# Mutating a minibinder against a Novosphingobium response regulator

Our target was a response regulator transcription factor from Novosphingobium.

Target sequence: MKLLLLDDDPEITDYAARLLRADGHHVDVASLGCDALFLGKCTSYDAMIFDRQLPDGDGIDILRELRRVGVRTPAMILSSLGGHEDRAEAFAAGVKDYLLKPFTGSEFLARVQSLALSRSPFAVDAPLMVAGLEIDCRAGEVRRFGLSIALSRQEYRILEYLAKHAGQVVTKSMILERIFGIYFAPGSNVVESYVRRLRAKIEVDMRNPVIRSIRNIGYSIEALP

Starting binder: HKSSRKKRKEEEEEDLEEFFREMMQEFDELRKEYPDEESQKQIEELLEKFIDEYEEEMEEIQQ

In silico complex, binder last:
């Protein structure tokens, strides 16, 4: 693959470029946002890896400018800024992933490979992407805005079921039967209690909603990109 | 820092304990509402899975 790496820290760029080149990639390195902007406009890259804090500005602003002029190359952020709002801002700008420093070589390579695959709608190993969630159905792992979310087995199964039916209503009875093995129509709030706990884990402070409740019927996840 | 992590663990334990009490109350109501043998078997299987998950999650928080 042909990759653009934007970071002003020579320890980071030497390490990351070495890993990527050893994995068979061609890597262009820029230490300034203006240089990355020029390269991104003039060269066709398969993926871009941008730091946020640069001598000449914020890497997110460089990405926004590239998007404005029609560059759609998938991008990820490589940053020491780990706050939930920092991550939400990056994903709102159109990044596909957010990797916190320090990182392992294996983690970095795996995420770069996943980033490049996100260009292809036919990638069978691609995670399920909905509402800022990344659901790895093979591993049973959930991430939101690049952060791992620990779910119980039943919470994971409910989320996966809703996500696979994004844009559709999943009734309480469907969850009872498919997830809980309950084939009668109870009056208790077992499903509601599980969904409430699931929401608390994935919809931190309610600013980024995921699960919509449809009163007396069921639940849905909106099919947002 | 270490004190922030200890306080976060205590909050996670309290949240999980509250959820456990809520769910046990829901299971009690469910058992009363559906006293037939087949429904009781389904409820007990779900309850067993719930308790196992609670114990696993509590162990993870305490590590």

Every structure and binding outcome here was predicted by computer, and none was measured.

## 1. Glu53→Asp and Glu57→Lys

We began on the binder's second helix. Glu53 lay against the target's Arg153 and Gln154, hydrogen-bonding to the latter's backbone, while Glu57 formed salt bridges with target Arg197 and Lys201. The mutations were expected to hurt badly, and no reliable complex emerged. Shortening one acid and reversing the other's charge probably suited this basic surface poorly.

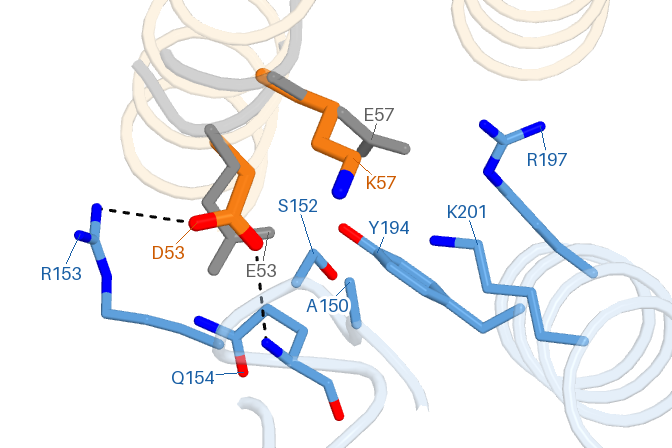
Glu53→Asp and Glu57→Lys near target Arg153, Gln154, Arg197 and Lys201, with old side chains gray, new ones orange and target residues blue. The close-ups each come from a single predicted structure, whose polar contacts are dashed; the description keeps to bonds found in a majority of the models.

## 2. Leu16→Ile and Glu53→Phe

With the starting binder still our parent, we changed Leu16, which grazed target Arg197, and Glu53, beside target Arg153 and Gln154. This too was expected to hurt greatly. The binder could not be placed with confidence, perhaps because phenylalanine cannot supply glutamate's hydrogen bond.

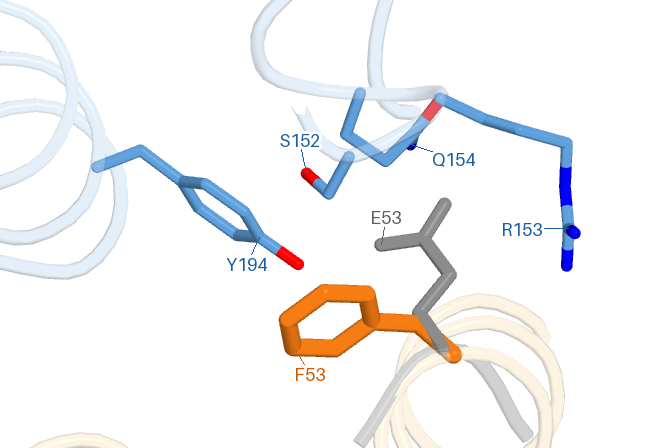
Glu53→Phe, laid onto the parent's pose, near target Arg153 and Gln154.

## 3. Leu30→Tyr and Phe50→Tyr

Leu30 rested on the target's loop at Pro186 and Ser188, and Phe50 brushed target Tyr194. We could expect these tyrosines to hurt severely. No dependable pose showed why, though added bulk or buried hydroxyls may have interfered.

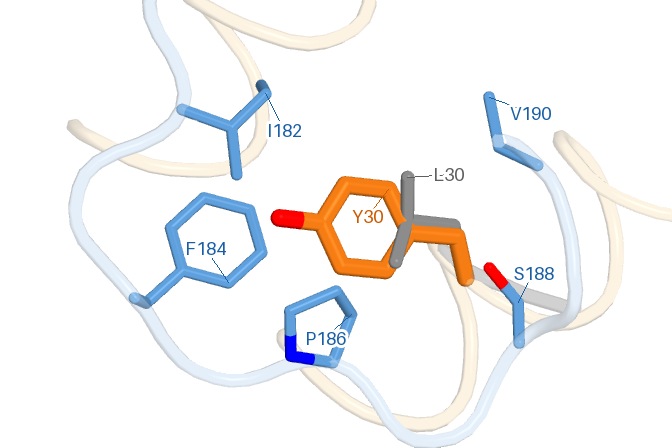
Leu30→Tyr, laid onto the parent's pose, near target Pro186 and Ser188.

## 4. Phe19→Ser and Glu22→Tyr

On the first helix, Phe19 nestled against target Ser193, Tyr194 and Arg197, while Glu22 bonded to target Ser193 and Arg196. Replacing both was expected to hurt a great deal. Ser19 hydrogen-bonded to Arg197, but Tyr22 only skimmed Arg196, presumably poor compensation for the lost packing and salt bridge.

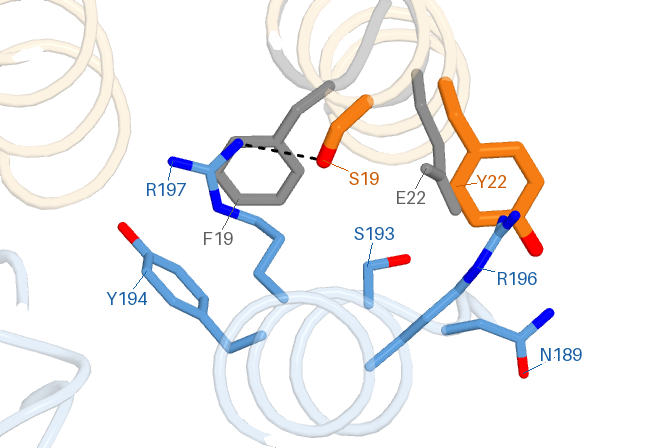
Phe19→Ser and Glu22→Tyr beside target Ser193, Tyr194, Arg196 and Arg197.

## 5. Leu16→Phe and Leu46→Met

Leu16 scarcely reached target Arg197, and Leu46 leaned on target Phe180. The pair was expected to make little difference, so the parent stayed. Phe16 now lay against Arg197 and Met46 added target Ile182, but the binder's Glu53 stopped packing against target Arg153. Gains and losses may have cancelled.

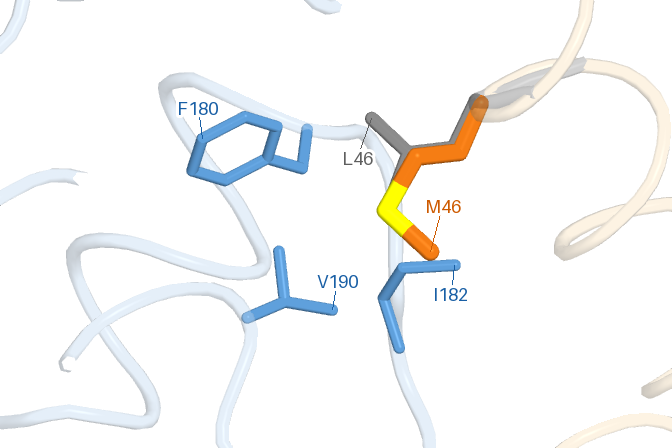
Leu46→Met near target Phe180 and Ile182, with the parent laid onto the new pose.

## 6. Leu16→Tyr and Leu30→Met

We returned to Leu16, at the edge of target Arg197, and Leu30, on target Pro186 and Ser188. These mutations were expected to help, and the design became the parent.

Tyr16 settled against Arg197, and Met30 touched target Phe184, Pro186 and Val190. The binder's Asp15 gained a salt bridge to Arg197, while its Glu57 lost its bridges. Flexible methionine may have fitted the loop where rigid tyrosine could not, but we cannot credit either mutation alone.

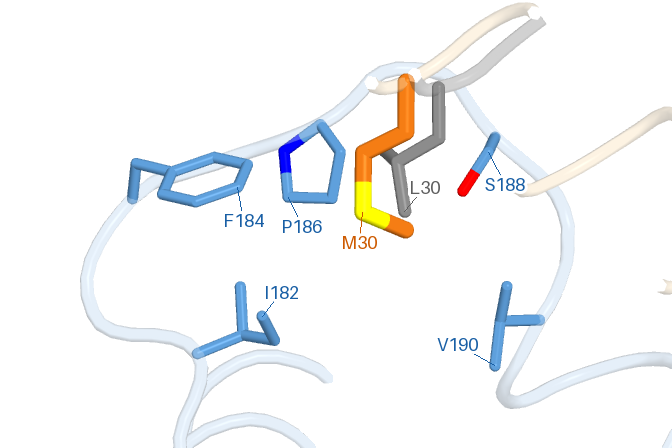
Leu30→Met among target Phe184, Pro186, Ser188 and Val190.

## 7. Phe19→Met and Tyr34→Met

Phe19 sat on target Ser193, Tyr194 and Arg197. Tyr34, in the binder's loop, covered target Phe184 through Pro186 and hydrogen-bonded to the Ala185 backbone. Methionines here were expected to hurt sharply. The pose became uncertain, plausibly because both aromatic rings had gone.

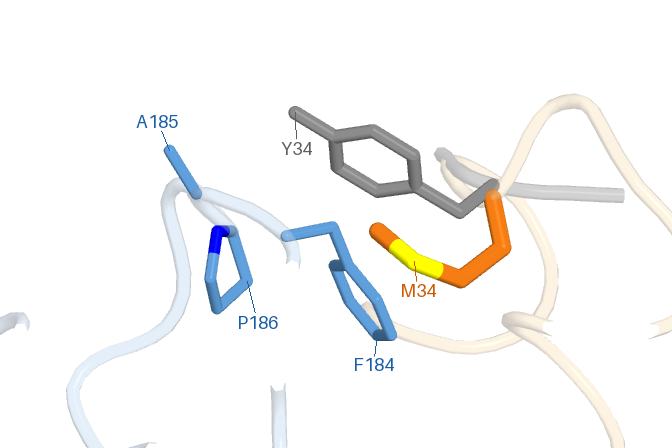
Tyr34→Met, laid onto the parent's pose, beside target Phe184, Ala185 and Pro186.

## 8. Ser39→Lys and Glu60→Arg

Ser39 touched target Phe184, whereas Glu60 had no lasting partner. Together the mutations were expected to help, and both were carried forward. Lys39 kept the Phe184 contact, and Arg60 reached target Ala150, though it also approached the like-charged target Lys201. The binder's Met30 lost some packing, so the contacts offered no clear explanation.

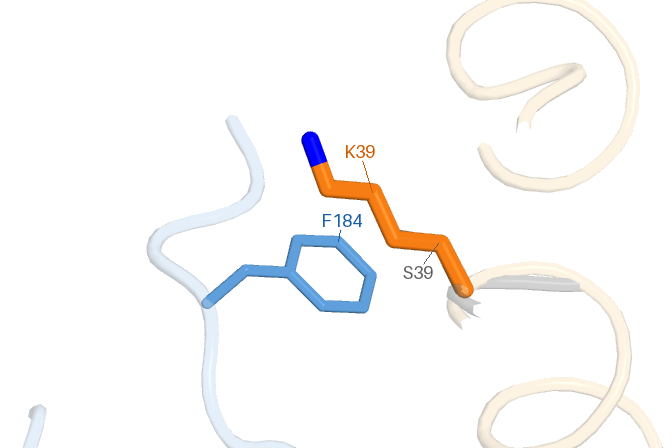
Ser39→Lys beside target Phe184.

## 9. Glu33→Lys and Glu53→Asp

In this parent, Glu33 had no regular contact, while Glu53 hydrogen-bonded to target Ser152, Tyr194 and the backbone of Arg153 and Gln154. The combination was expected to hurt. Lys33 brushed target Pro186 and Gly187. Asp53 gained a salt bridge to Arg153 but lost Ser152 and Tyr194, suggesting that it was too short to span the site.

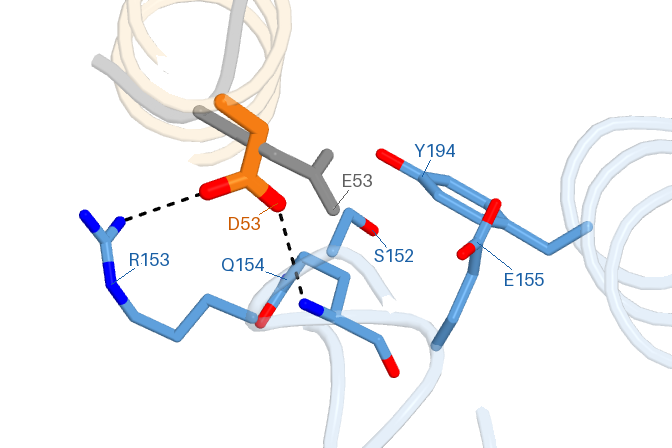
Glu53→Asp near target Ser152, Arg153, Gln154 and Tyr194.

## 10. Gln25→Arg and Lys49→Leu

Gln25 made no consistent contact, and Lys49 sat near another positive charge, target Arg157. We could expect this design neither to help nor to hurt, and the parent stood. Arg25 stayed free, and Leu49 only grazed target Gln154 and Ile179, perhaps too lightly to matter.

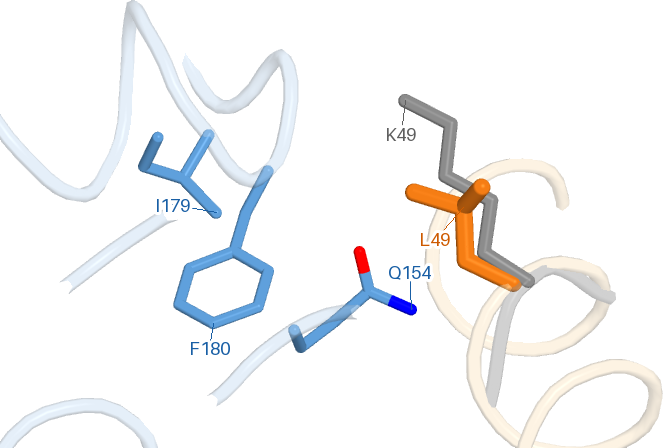
Lys49→Leu near target Gln154, Ile179 and Phe180.

## 11. Gln25→Arg and Glu53→Asp

Now the unengaged Gln25 changed alongside Glu53, which linked target Ser152 through Gln154 with Tyr194. That pairing was expected to hurt. Arg25 again found no partner, and Asp53 kept only the hydrogen bond to Ser152. Since Arg25 had seemed harmless in design 10, the shorter acid was the likelier cause.

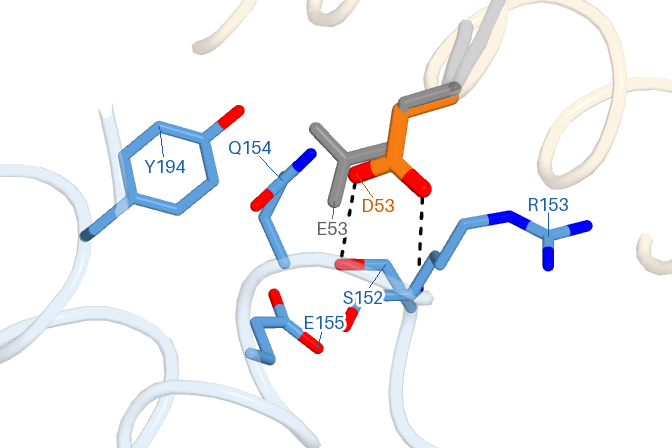
Glu53→Asp among target Ser152, Arg153, Gln154 and Tyr194.

## 12. Lys49→Met and Glu53→Met

What about methionines for Lys49, near target Arg157, and for Glu53, with its bonds around target Ser152? They were expected to hurt considerably. Both rested on target Gln154, but nonpolar contact apparently could not replace glutamate's hydrogen bonds.

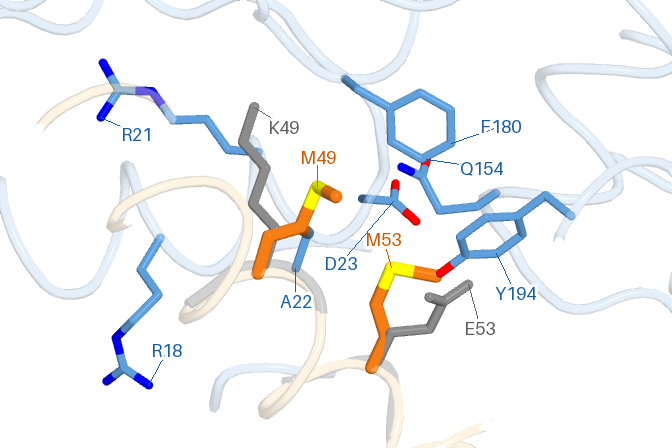
Lys49→Met and Glu53→Met with target Gln154, Phe180 and Tyr194, the parent laid onto the new pose.

## 13. Leu46→Ile and Glu53→Thr

Leu46 lay across target Phe180 and Ile182, and Glu53 held target Ser152 through Gln154 and Tyr194. These swaps were expected to hurt badly. Ile46 kept only Phe180, and Thr53 hardly reached Ser152. Both residues branch close to the backbone, which may have cost reach and helix stability.

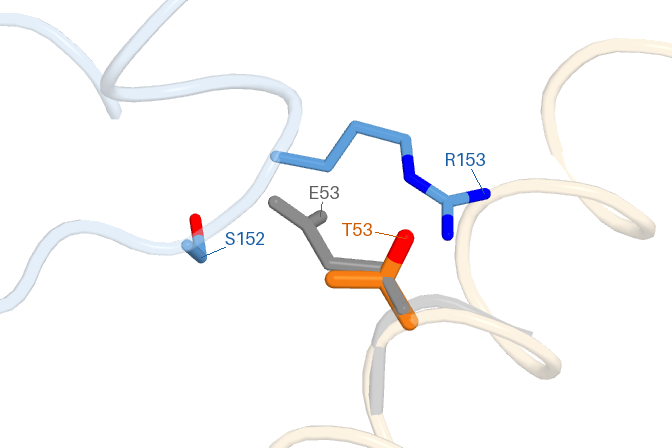
Glu53→Thr near target Ser152 and Arg153, with the parent laid onto the new pose.

## 14. Phe19→Leu and Glu57→Asp

Phe19 covered target Ser193, Tyr194 and Arg197, and Glu57 now touched target Ser152. The expectation was that these mutations would hurt. Leu19 lost Ser193, Asp57 formed a salt bridge with target Arg153, and the binder's Glu53 lost its hydrogen bond to Ser152. The smaller side chains may have shifted how the binder sat.

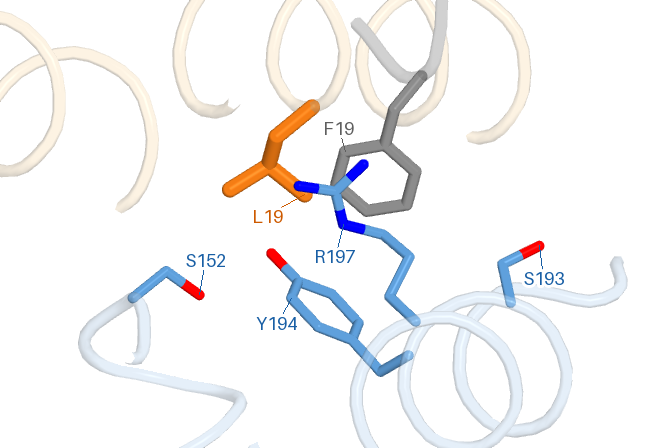
Phe19→Leu against target Ser193, Tyr194 and Arg197.

## 15. Phe19→Ile and Glu26→Arg

Next came Phe19, on that same patch, and Glu26, which hydrogen-bonded to the backbone of target Asn189. Changing them was expected to hurt severely, and no convincing pose remained. Besides the missing ring, a positive charge near target Arg196 could have contributed.

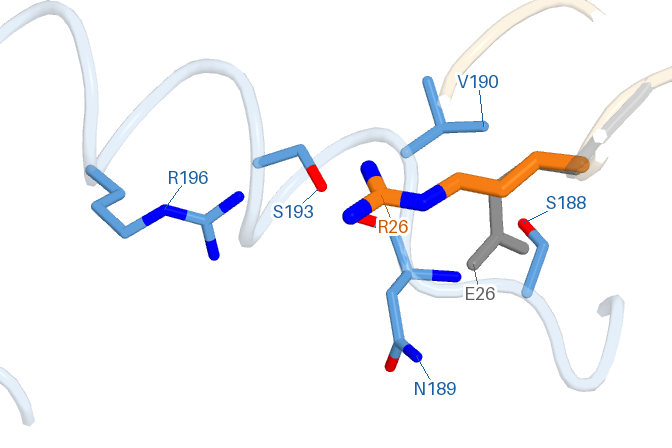
Glu26→Arg, laid onto the parent's pose, near target Asn189 and Arg196.

## 16. Met23→Leu and Lys49→Leu

Met23 contacted target Val190 and Tyr194, and Lys49 still faced target Arg157. The leucines were expected to help, giving us a new parent.

Leu23 kept Tyr194, Leu49 met target Phe180, and the binder's Glu26 and Phe50 picked up Val190. Closer packing and less repulsion could explain the gain. Recall, though, that design 10 contained Leu49 without benefit, so Leu23 or the combination may have mattered.

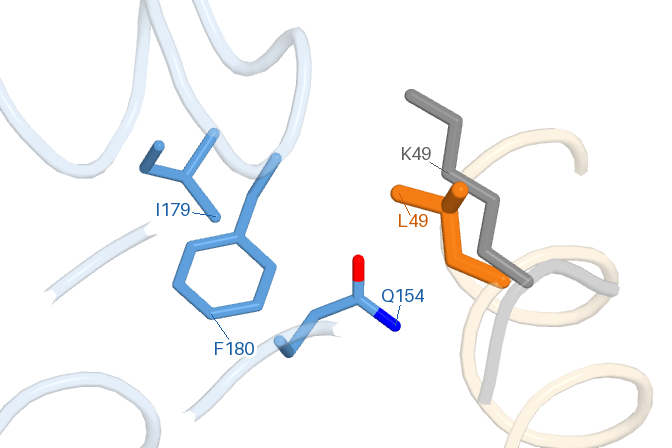
Lys49→Leu beside target Gln154, Ile179 and Phe180.

## 17. Phe19→Asp and Leu23→Val

Both old residues touched target Tyr194, and Phe19 also met target Ser193 and Arg197. We could expect their replacement to hurt greatly, and the parent was kept. Asp19 paired with target Arg196, while Val23 merely skimmed target Val190 and Ser193. The salt bridge seemingly could not repay the lost hydrophobic cover.

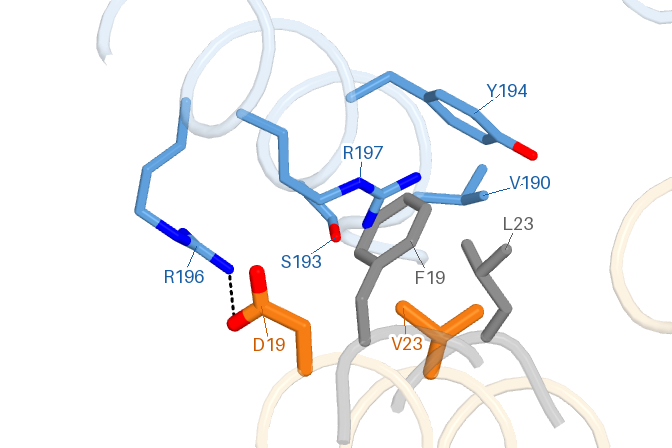
Phe19→Asp and Leu23→Val near target Val190, Tyr194 and Arg196.

## What this target wanted

Design 16 was the best overall, with predicted binding far better than at the start. It carried Leu16→Tyr, Met23→Leu, Leu30→Met, Ser39→Lys, Lys49→Leu and Glu60→Arg.

Final binder: HKSSRKKRKEEEEEDYEEFFRELMQEFDEMRKEYPDEEKQKQIEELLELFIDEYEEEMERIQQ

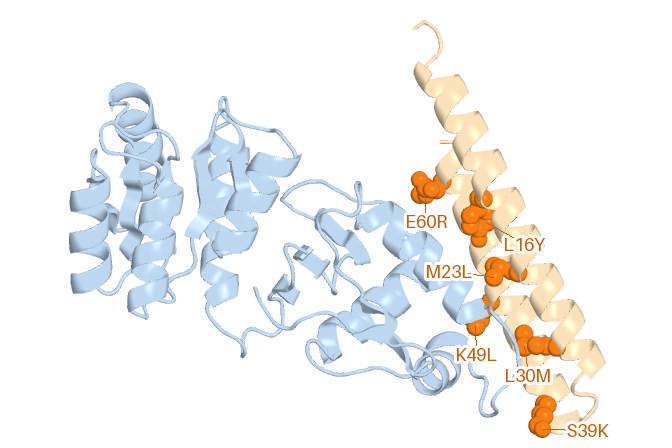
The final complex, with the target pale blue, the binder pale orange and the mutated side chains as orange spheres.

So what can we take away, remembering that the mutations always came in pairs? The predictions favored phenylalanine at binder position 19, against target Ser193, Tyr194 and Arg197. They also favored glutamate at 53, long enough to hydrogen-bond with target Ser152, Tyr194 and the nearby backbone. Every design that replaced either was expected to hurt.

Around these, the favored binder placed hydrophobic Leu23 and Phe50 on target Tyr194, and Leu46 and Leu49 on target Phe180. Its Met30, Tyr34, Lys39, Gln42 and Ile43 lined the target's loop around Phe184 and Pro186. Its acidic Asp15, Glu22 and Glu56 paired with target Arg197, Arg196 and Arg153, respectively, while its Glu26 held the backbone of target Asn189.

The predictions argued against shortening Glu53, trading aromatic packing for small polar side chains and, less certainly, putting positive charges at binder positions 26 and 57.